A proline in an exposed loop gave this site its character, offering a small nonpolar ring in a surface rich in arginine and lysine. The target was a DUF3253 domain-containing protein from Pleosporales, possibly a single domain of it, and the binder was a helical minibinder of 76 residues. All structures and binding effects described here were computed, and none was measured.

Target sequence: MAIDDAQRDIVTRHADRLLTARDYPKTICPSEVARALSPAELSTLNAPDWRSTMDAIRAVVWEKREAGEVEVLQKGEVVRVERLEEIKGPMRVRLVKE

Starting binder: NELFYYYFNRYQQAKTEEEFEAVVREALRARRARRGLAGERVSEEEREREEGEVEYYLMLALEEGEEEEAARALFA

Predicted complex (target, then binder):
């Protein structure tokens, strides 16, 4: 789903909170961000359920990766692909080491 | 596959990192027991790799709905 700035701020706030609470090298997954959304936040996102927000959350995560803020992992290994659509299957996310 | 759905249902209900980690750890132990590997010692690196695989498939079922694929991969 495409999201506006207010919607993006909701996702980013939850992602930042979860990422900063997780000590490196531990990770979060995008579904943790999605399941943290309140009913009001889901309504603002025009999402009937948390699962429908997953594409938007993955896109926000990928923007953070491109900005050098996070790294994305699959099965414990940092992914090196250039585009989000090259990711197949679930991903984990963590802040880059200081 | 009743074993898979036991752990998958718990994974769906999990809210904290501790709960997620407990489900993964317990699911790995059950997977090893089913394969006749209960109680065998493994290196920390091997255990972490196996936990990552279990976590990957639970997330595959949770986030993408591929429950049968995950069940086969973990407990076939």
């Amino acid at each position: 789903m495409a999201i506006d700035d207010a919607q993006r701020d909701i996702v980013t706030r939850h992602a930042d909170r979860l990422l900063t609470a997780r000590d490196y090298p531990k990770t979060i997954c995008p579904s943790e961000v999605a399941r943290a959304l309140s009913p009001a936040e889901l309504s603002t996102l025009n999402a009937p359920d948390w699962r429908s927000t997953m594409d938007a959350i993955r896109a926000v995560v990928w923007e953070k990766r491109e900005a050098g803020e996070v790294e994305v992992l699959q099965k414990g290994e940092v992914v090196r692909v250039e585009r989000l659509e090259e990711i197949k299957g679930p991903m984990r996310v963590r802040l880059v080491k200081e | 596959n009743e074993l898979f759905y036991y752990y998958f249902n718990r994974y769906q209900q999990a809210k904290t990192e501790e709960e997620f980690e407990a489900v993964v750890r317990e699911a790995l132990r059950a997977r090893r027991a089913r394969r006749g590997l209960a109680g065998e010692r493994v290196s920390e690196e091997e255990r972490e790799r196996e936990e990552g695989e279990v976590e990957y498939y639970l997330m595959l079922a949770l986030e993408e709905g591929e429950e049968e694929e995950a069940a086969r991969a973990l407990f076939a």

The proline was target P90. In the starting model, the binder's third helix ran across it toward target S31 and W50, while the second helix faced target R22, K26 and R35. Each candidate was built on the baseline, the best design up to that point, and compared with it.

## Candidate 1: E64K

Binder E64, in the third helix, only grazed target R58, G89 and P90. Its replacement with lysine was predicted to be damaging, and no reliable bound arrangement emerged. A positive charge near R58 may have been repelled, even from the edge of the interface.

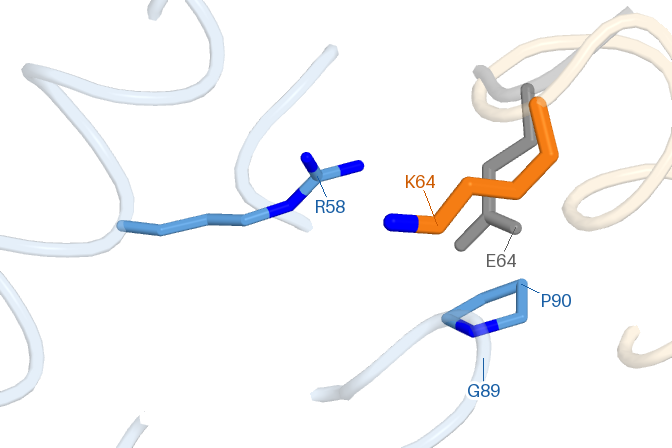
E64K overlaid on the baseline pose near target R58, G89 and P90, with the old side chain gray, the new one orange and target residues blue. Throughout, dashed lines are the polar contacts of just the one model drawn; the text counts only contacts that most of the models share.

## Candidate 2: L60I

Binder L60, a turn earlier, rested against target P90. With isoleucine there, the candidate was predicted to bind far more weakly and had no dependable pose. Isoleucine matches leucine in size but branches next to the backbone, which may have spoiled the fit or strained the helix.

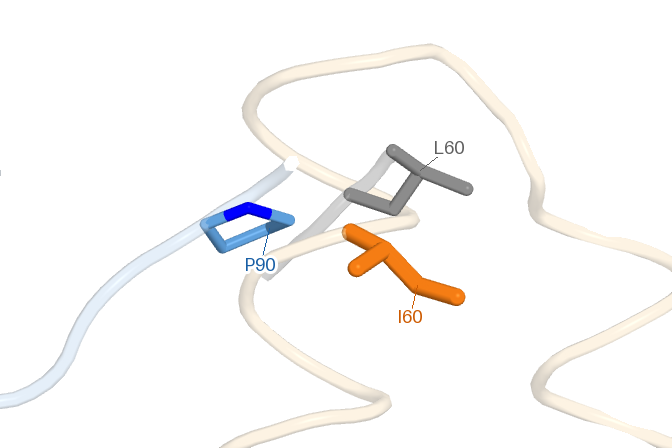
L60I beside target P90.

## Candidate 3: E63A

Binder E63 hydrogen-bonded to the backbone and side chain of target S31, lay against S31 and M54, and formed a salt bridge with R58. Trimming it to alanine was predicted to be severely damaging. The complex could not be modelled with confidence, probably because a methyl group supplies none of those polar interactions.

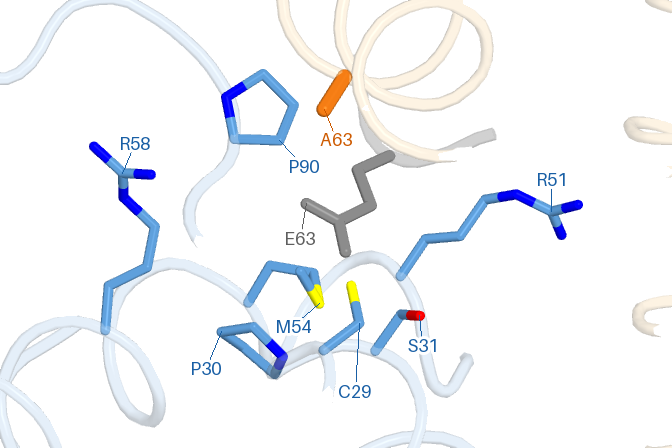
E63A with target S31, M54 and R58.

## Candidate 4: Y56G

The ring of binder Y56, also in the third helix, covered target K75, G89 and P90. The glycine replacement was predicted to bind much more weakly, with no settled placement. Glycine removed the whole contact surface and could also have loosened the helix.

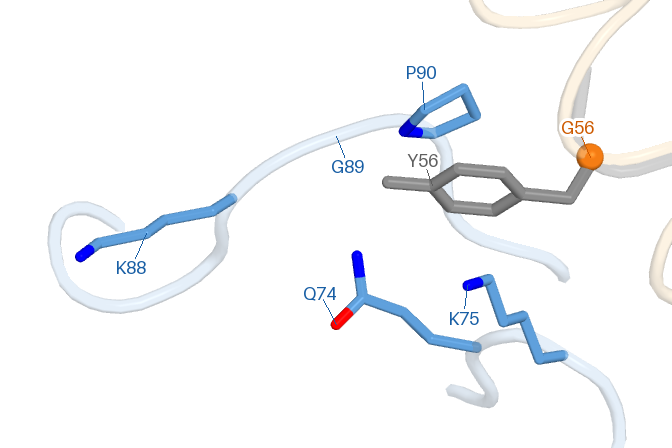
Y56G overlaid on the baseline pose near target K75, G89 and P90.

## Candidate 5: E63Y

Tyrosine was next to replace binder E63, the partner of target S31, M54 and R58. The predicted damage was large, and the pose became uncertain. Although tyrosine can form hydrogen bonds, its bulky, neutral ring was probably a poor substitute for a carboxylate.

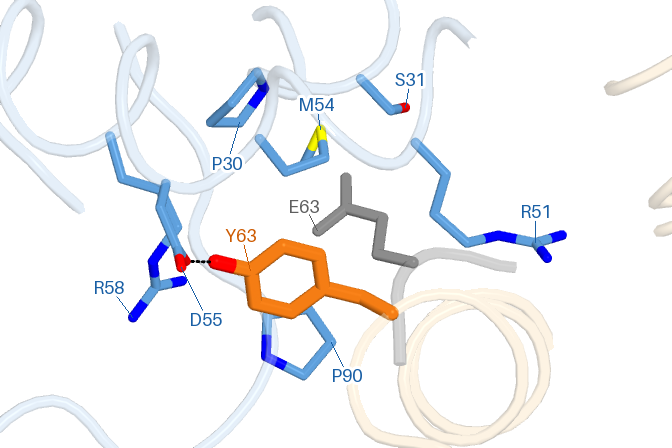
E63Y among target S31, M54 and R58.

## Candidate 6: G52N

Binder G52, in the third helix, had no consistent contact with the target. Asparagine there was predicted to be advantageous, and this candidate became the baseline. N52 reached target K75, and elsewhere binder Q12 gained a hydrogen bond to target R35 involving the backbone. The new side chain plausibly filled unused space, and replacing glycine may have steadied the helix.

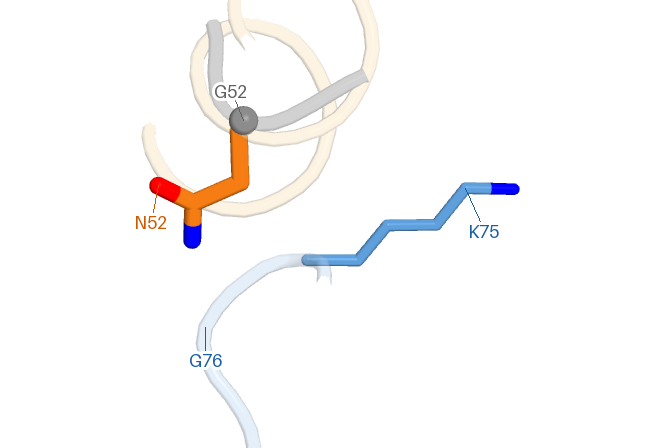
G52N near target K75 and G76.

## Candidate 7: E63D and E64V

Two neighbors changed together: binder E63, which engaged target S31, M54 and R58, became aspartate, and E64, now touching target G89, became valine. The pair was predicted to bind far more weakly, and no trustworthy pose remained. Shorter reach at 63 or a branched, uncharged residue at 64 could have contributed, but this candidate could not separate them.

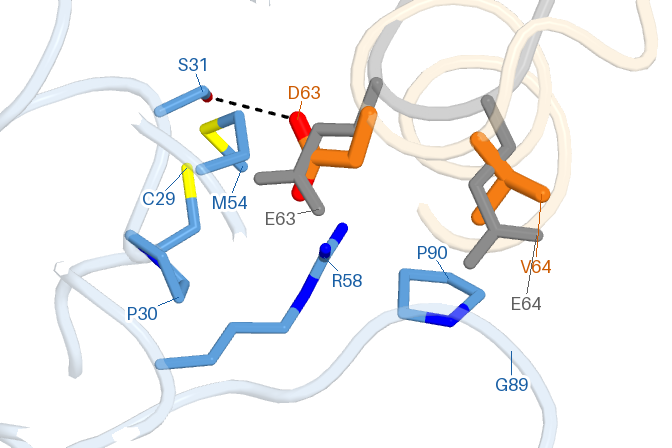
E63D and E64V with target S31, M54, R58 and G89.

## Candidate 8: L60F

Phenylalanine took the place of binder L60 against target P90. This replacement was predicted to be damaging. F60 still touched the proline, so the contacts did not explain the loss. Together with the isoleucine result, it suggested that shape mattered here beyond nonpolar character.

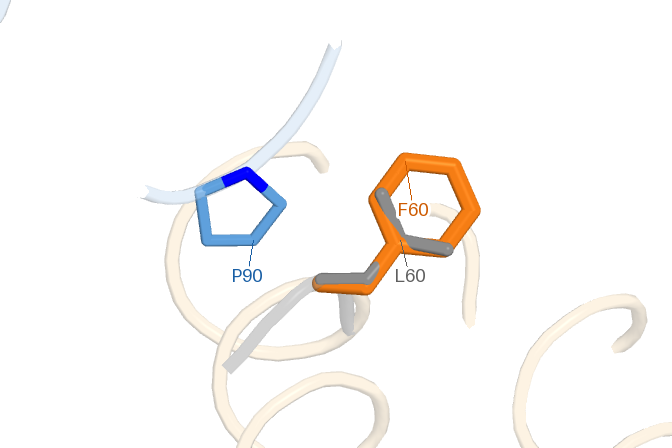
L60F beside target P90.

## Candidate 9: E55D

Binder E55, in the third helix, lay along target R92 and formed a salt bridge with it. Shortened to aspartate, it gave a candidate predicted to bind more tightly, which became the baseline. D55 kept the salt bridge but no longer lay along the arginine. Meanwhile, binder Y11 gained a hydrogen bond to R92, N52 reached target G76, and E64 paired with target R58. The shorter acid may have let the surrounding interface settle more closely.

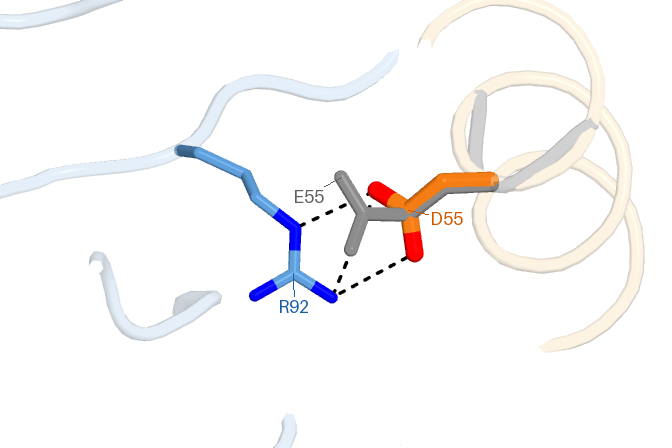
E55D next to target R92.

## Candidate 10: E2A

Binder E2, at the start of the first helix, made no lasting target contact. Alanine was predicted to be tolerated, with essentially no change, and the baseline kept E2. A2 also stayed clear of the target, which likely explained the indifference.

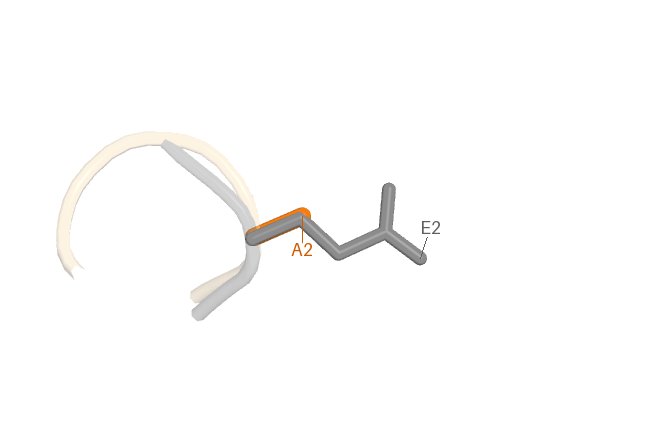
E2A, with no target residue close enough to be drawn.

## Candidate 11: E17R

In the second helix, binder E17 leaned on target R22 and K26 and formed a salt bridge with K26. Reversing its charge with arginine was predicted to weaken binding greatly. No convincing complex was found, consistent with repulsion between the new arginine and that basic loop.

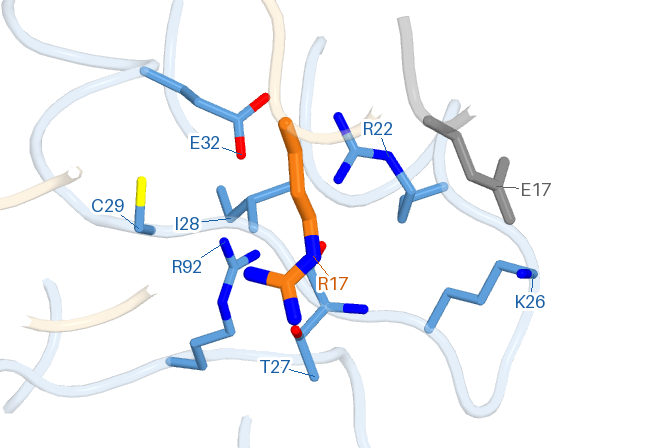
E17R overlaid on the baseline pose near target R22 and K26.

## Candidate 12: F20E and Y56W

Binder F20, in the second helix against target E32, became glutamate, while Y56, over target K75, G89 and P90, became tryptophan. Together they were predicted to be advantageous, and both entered the baseline. E20 formed a salt bridge with target R92. W56 preserved the tyrosine's contacts and added a hydrogen bond to the P90 backbone, as an indole NH can. Either gain could have helped, since neither replacement was tested alone.

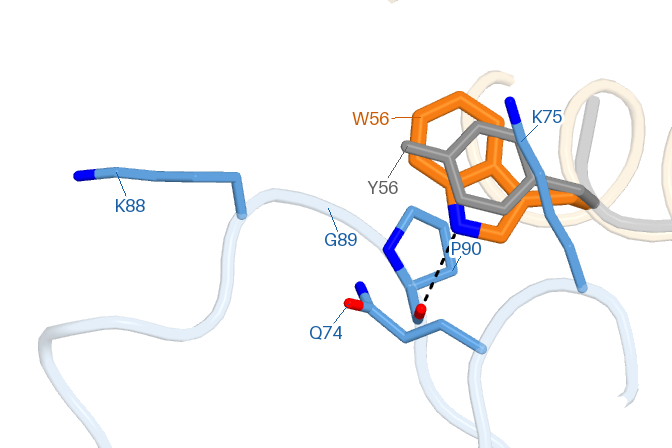
Y56W with target K75, G89 and P90.

## Candidate 13: M59Y

Binder M59, in the third helix, nestled among target C29, P90 and R92. Tyrosine in its place was predicted to be highly damaging and left the binder without a reliable pose. A rigid ring probably could not occupy the space that flexible methionine had filled.

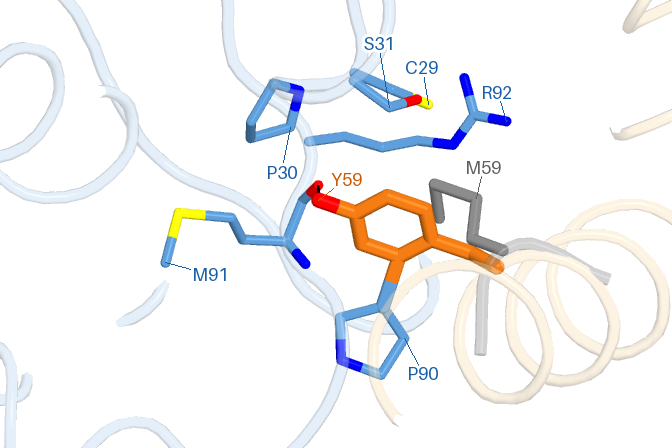
M59Y among target C29, P90 and R92.

## Candidate 14: W56D

Aspartate replaced binder W56, which covered target K75, G89 and P90 and hydrogen-bonded to the P90 backbone. Much weaker binding was predicted, and the placement was unresolved. As with glycine, losing the broad aromatic surface seemed the likely cause, and an acid near K75 did not compensate.

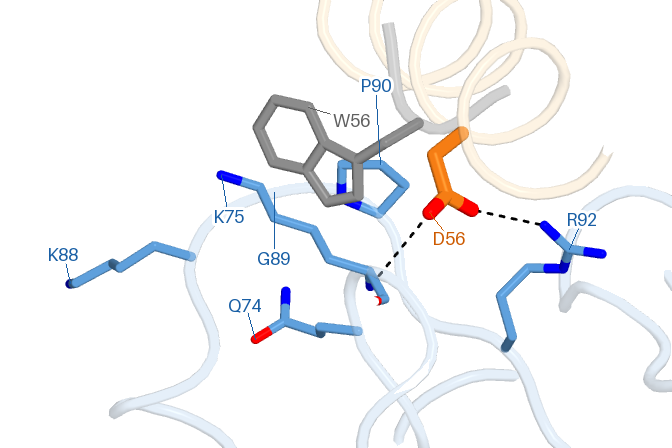
W56D near target K75, G89 and P90.

## Candidate 15: M59D

Binder M59, in contact with target C29, P90 and R92, was changed to aspartate. The candidate was predicted to bind more weakly. D59 still touched P90 and formed a salt bridge with R92, but lost C29. Binder E20 exchanged R92 for target R35 and came close to the like-charged target E32. The new ion pair apparently did not repay the lost nonpolar contact and this rearrangement.

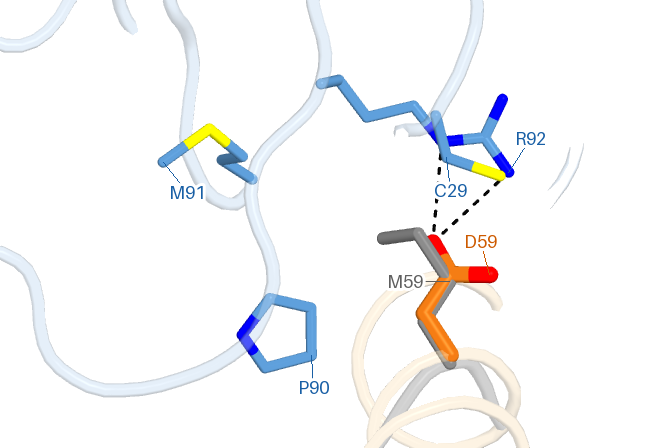
M59D with target C29, P90 and R92.

## Candidate 16: E17Q

Binder E17, which in this baseline touched and formed salt bridges with target R22 and K26, became glutamine. The replacement was predicted to be tolerated, binding about as before, and was not carried forward. Q17 stayed against those residues without the salt bridges. Alongside the arginine result, this suggested that avoiding positive charge mattered more here than supplying negative charge.

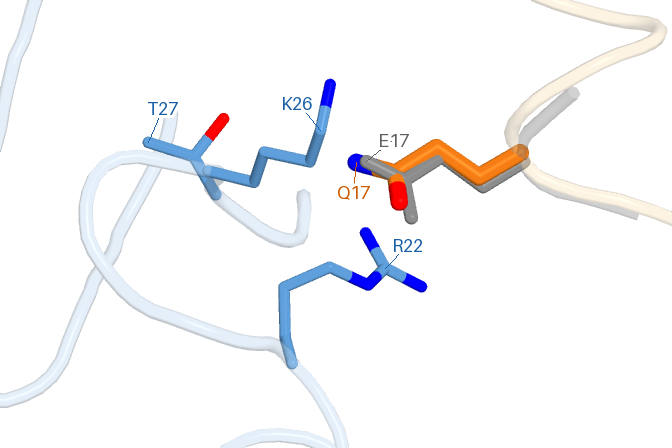
Replacement E17Q beside target R22 and K26.

## Candidate 17: M59W and L60V

Tryptophan replaced binder M59, among target C29, P90 and R92, and valine replaced L60, against P90. The combination was predicted to be severely damaging, with no credible pose. It echoed the ring at 59 and the backbone-adjacent branch at 60 tried earlier, but neither replacement could be blamed individually.

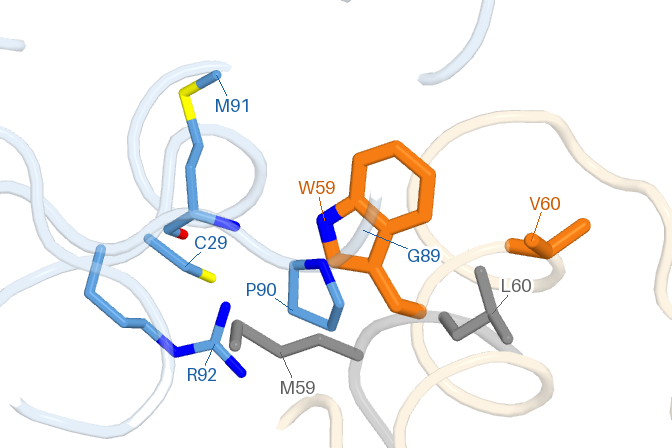
M59W and L60V around target C29, P90 and R92.

## Candidate 18: E63D

Binder E63, still touching target S31 and M54 and hydrogen-bonded to the S31 backbone and side chain, was replaced by aspartate alone. Weaker binding was predicted. D63 kept the side-chain hydrogen bond and the M54 contact but lost the bond to the S31 backbone, and binder Q12 lost its bond to target R35. Aspartate was probably too short. The loss was milder than in candidate 7, hinting that E64V had contributed there, although the baselines differed.

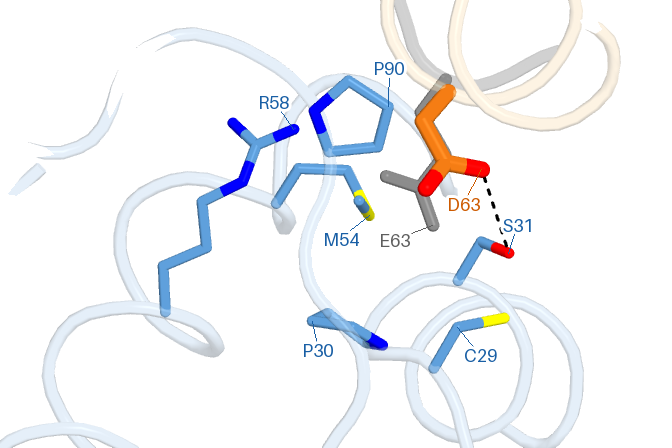
E63D with target S31 and M54.

## What the predictions favored

The best design was candidate 12, carrying F20E, G52N, E55D and Y56W. It was predicted to bind far more tightly than the start, with a confidently modelled interface.

Final binder: NELFYYYFNRYQQAKTEEEEEAVVREALRARRARRGLAGERVSEEEREREENEVDWYLMLALEEGEEEEAARALFA

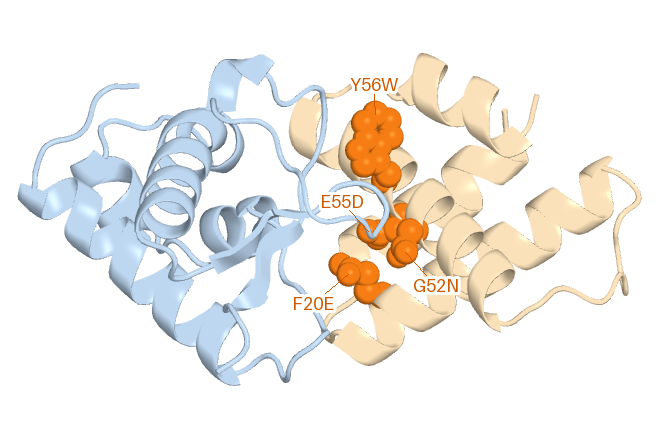
The final complex, with the target pale blue, the binder pale orange and side chains that differ from the start as orange spheres.

The predictions favored a closely fitted third helix around target P90: a large aromatic at binder 56, flexible methionine at 59 and leucine at 60. Glutamate at 63 had the reach to hydrogen-bond with both the backbone and side chain of target S31. Asparagine at 52 extended the contact to target K75 and G76. Binder L62 met target W50 and R51, but was never varied.

Around that core, the basic target surface suited acidic partners: binder D55 and E20 at target R92, E64 at R58, and E17 and E21 at the R22 and K26 loop. Neutral glutamine served about as well at 17, while E21 went untested and E20 was tested only alongside W56.

The replacements to avoid, by these predictions, were positive charges at 17 or 64, small residues at 56, rings or aspartate at 59, isoleucine or phenylalanine at 60, and shorter or aromatic side chains at 63.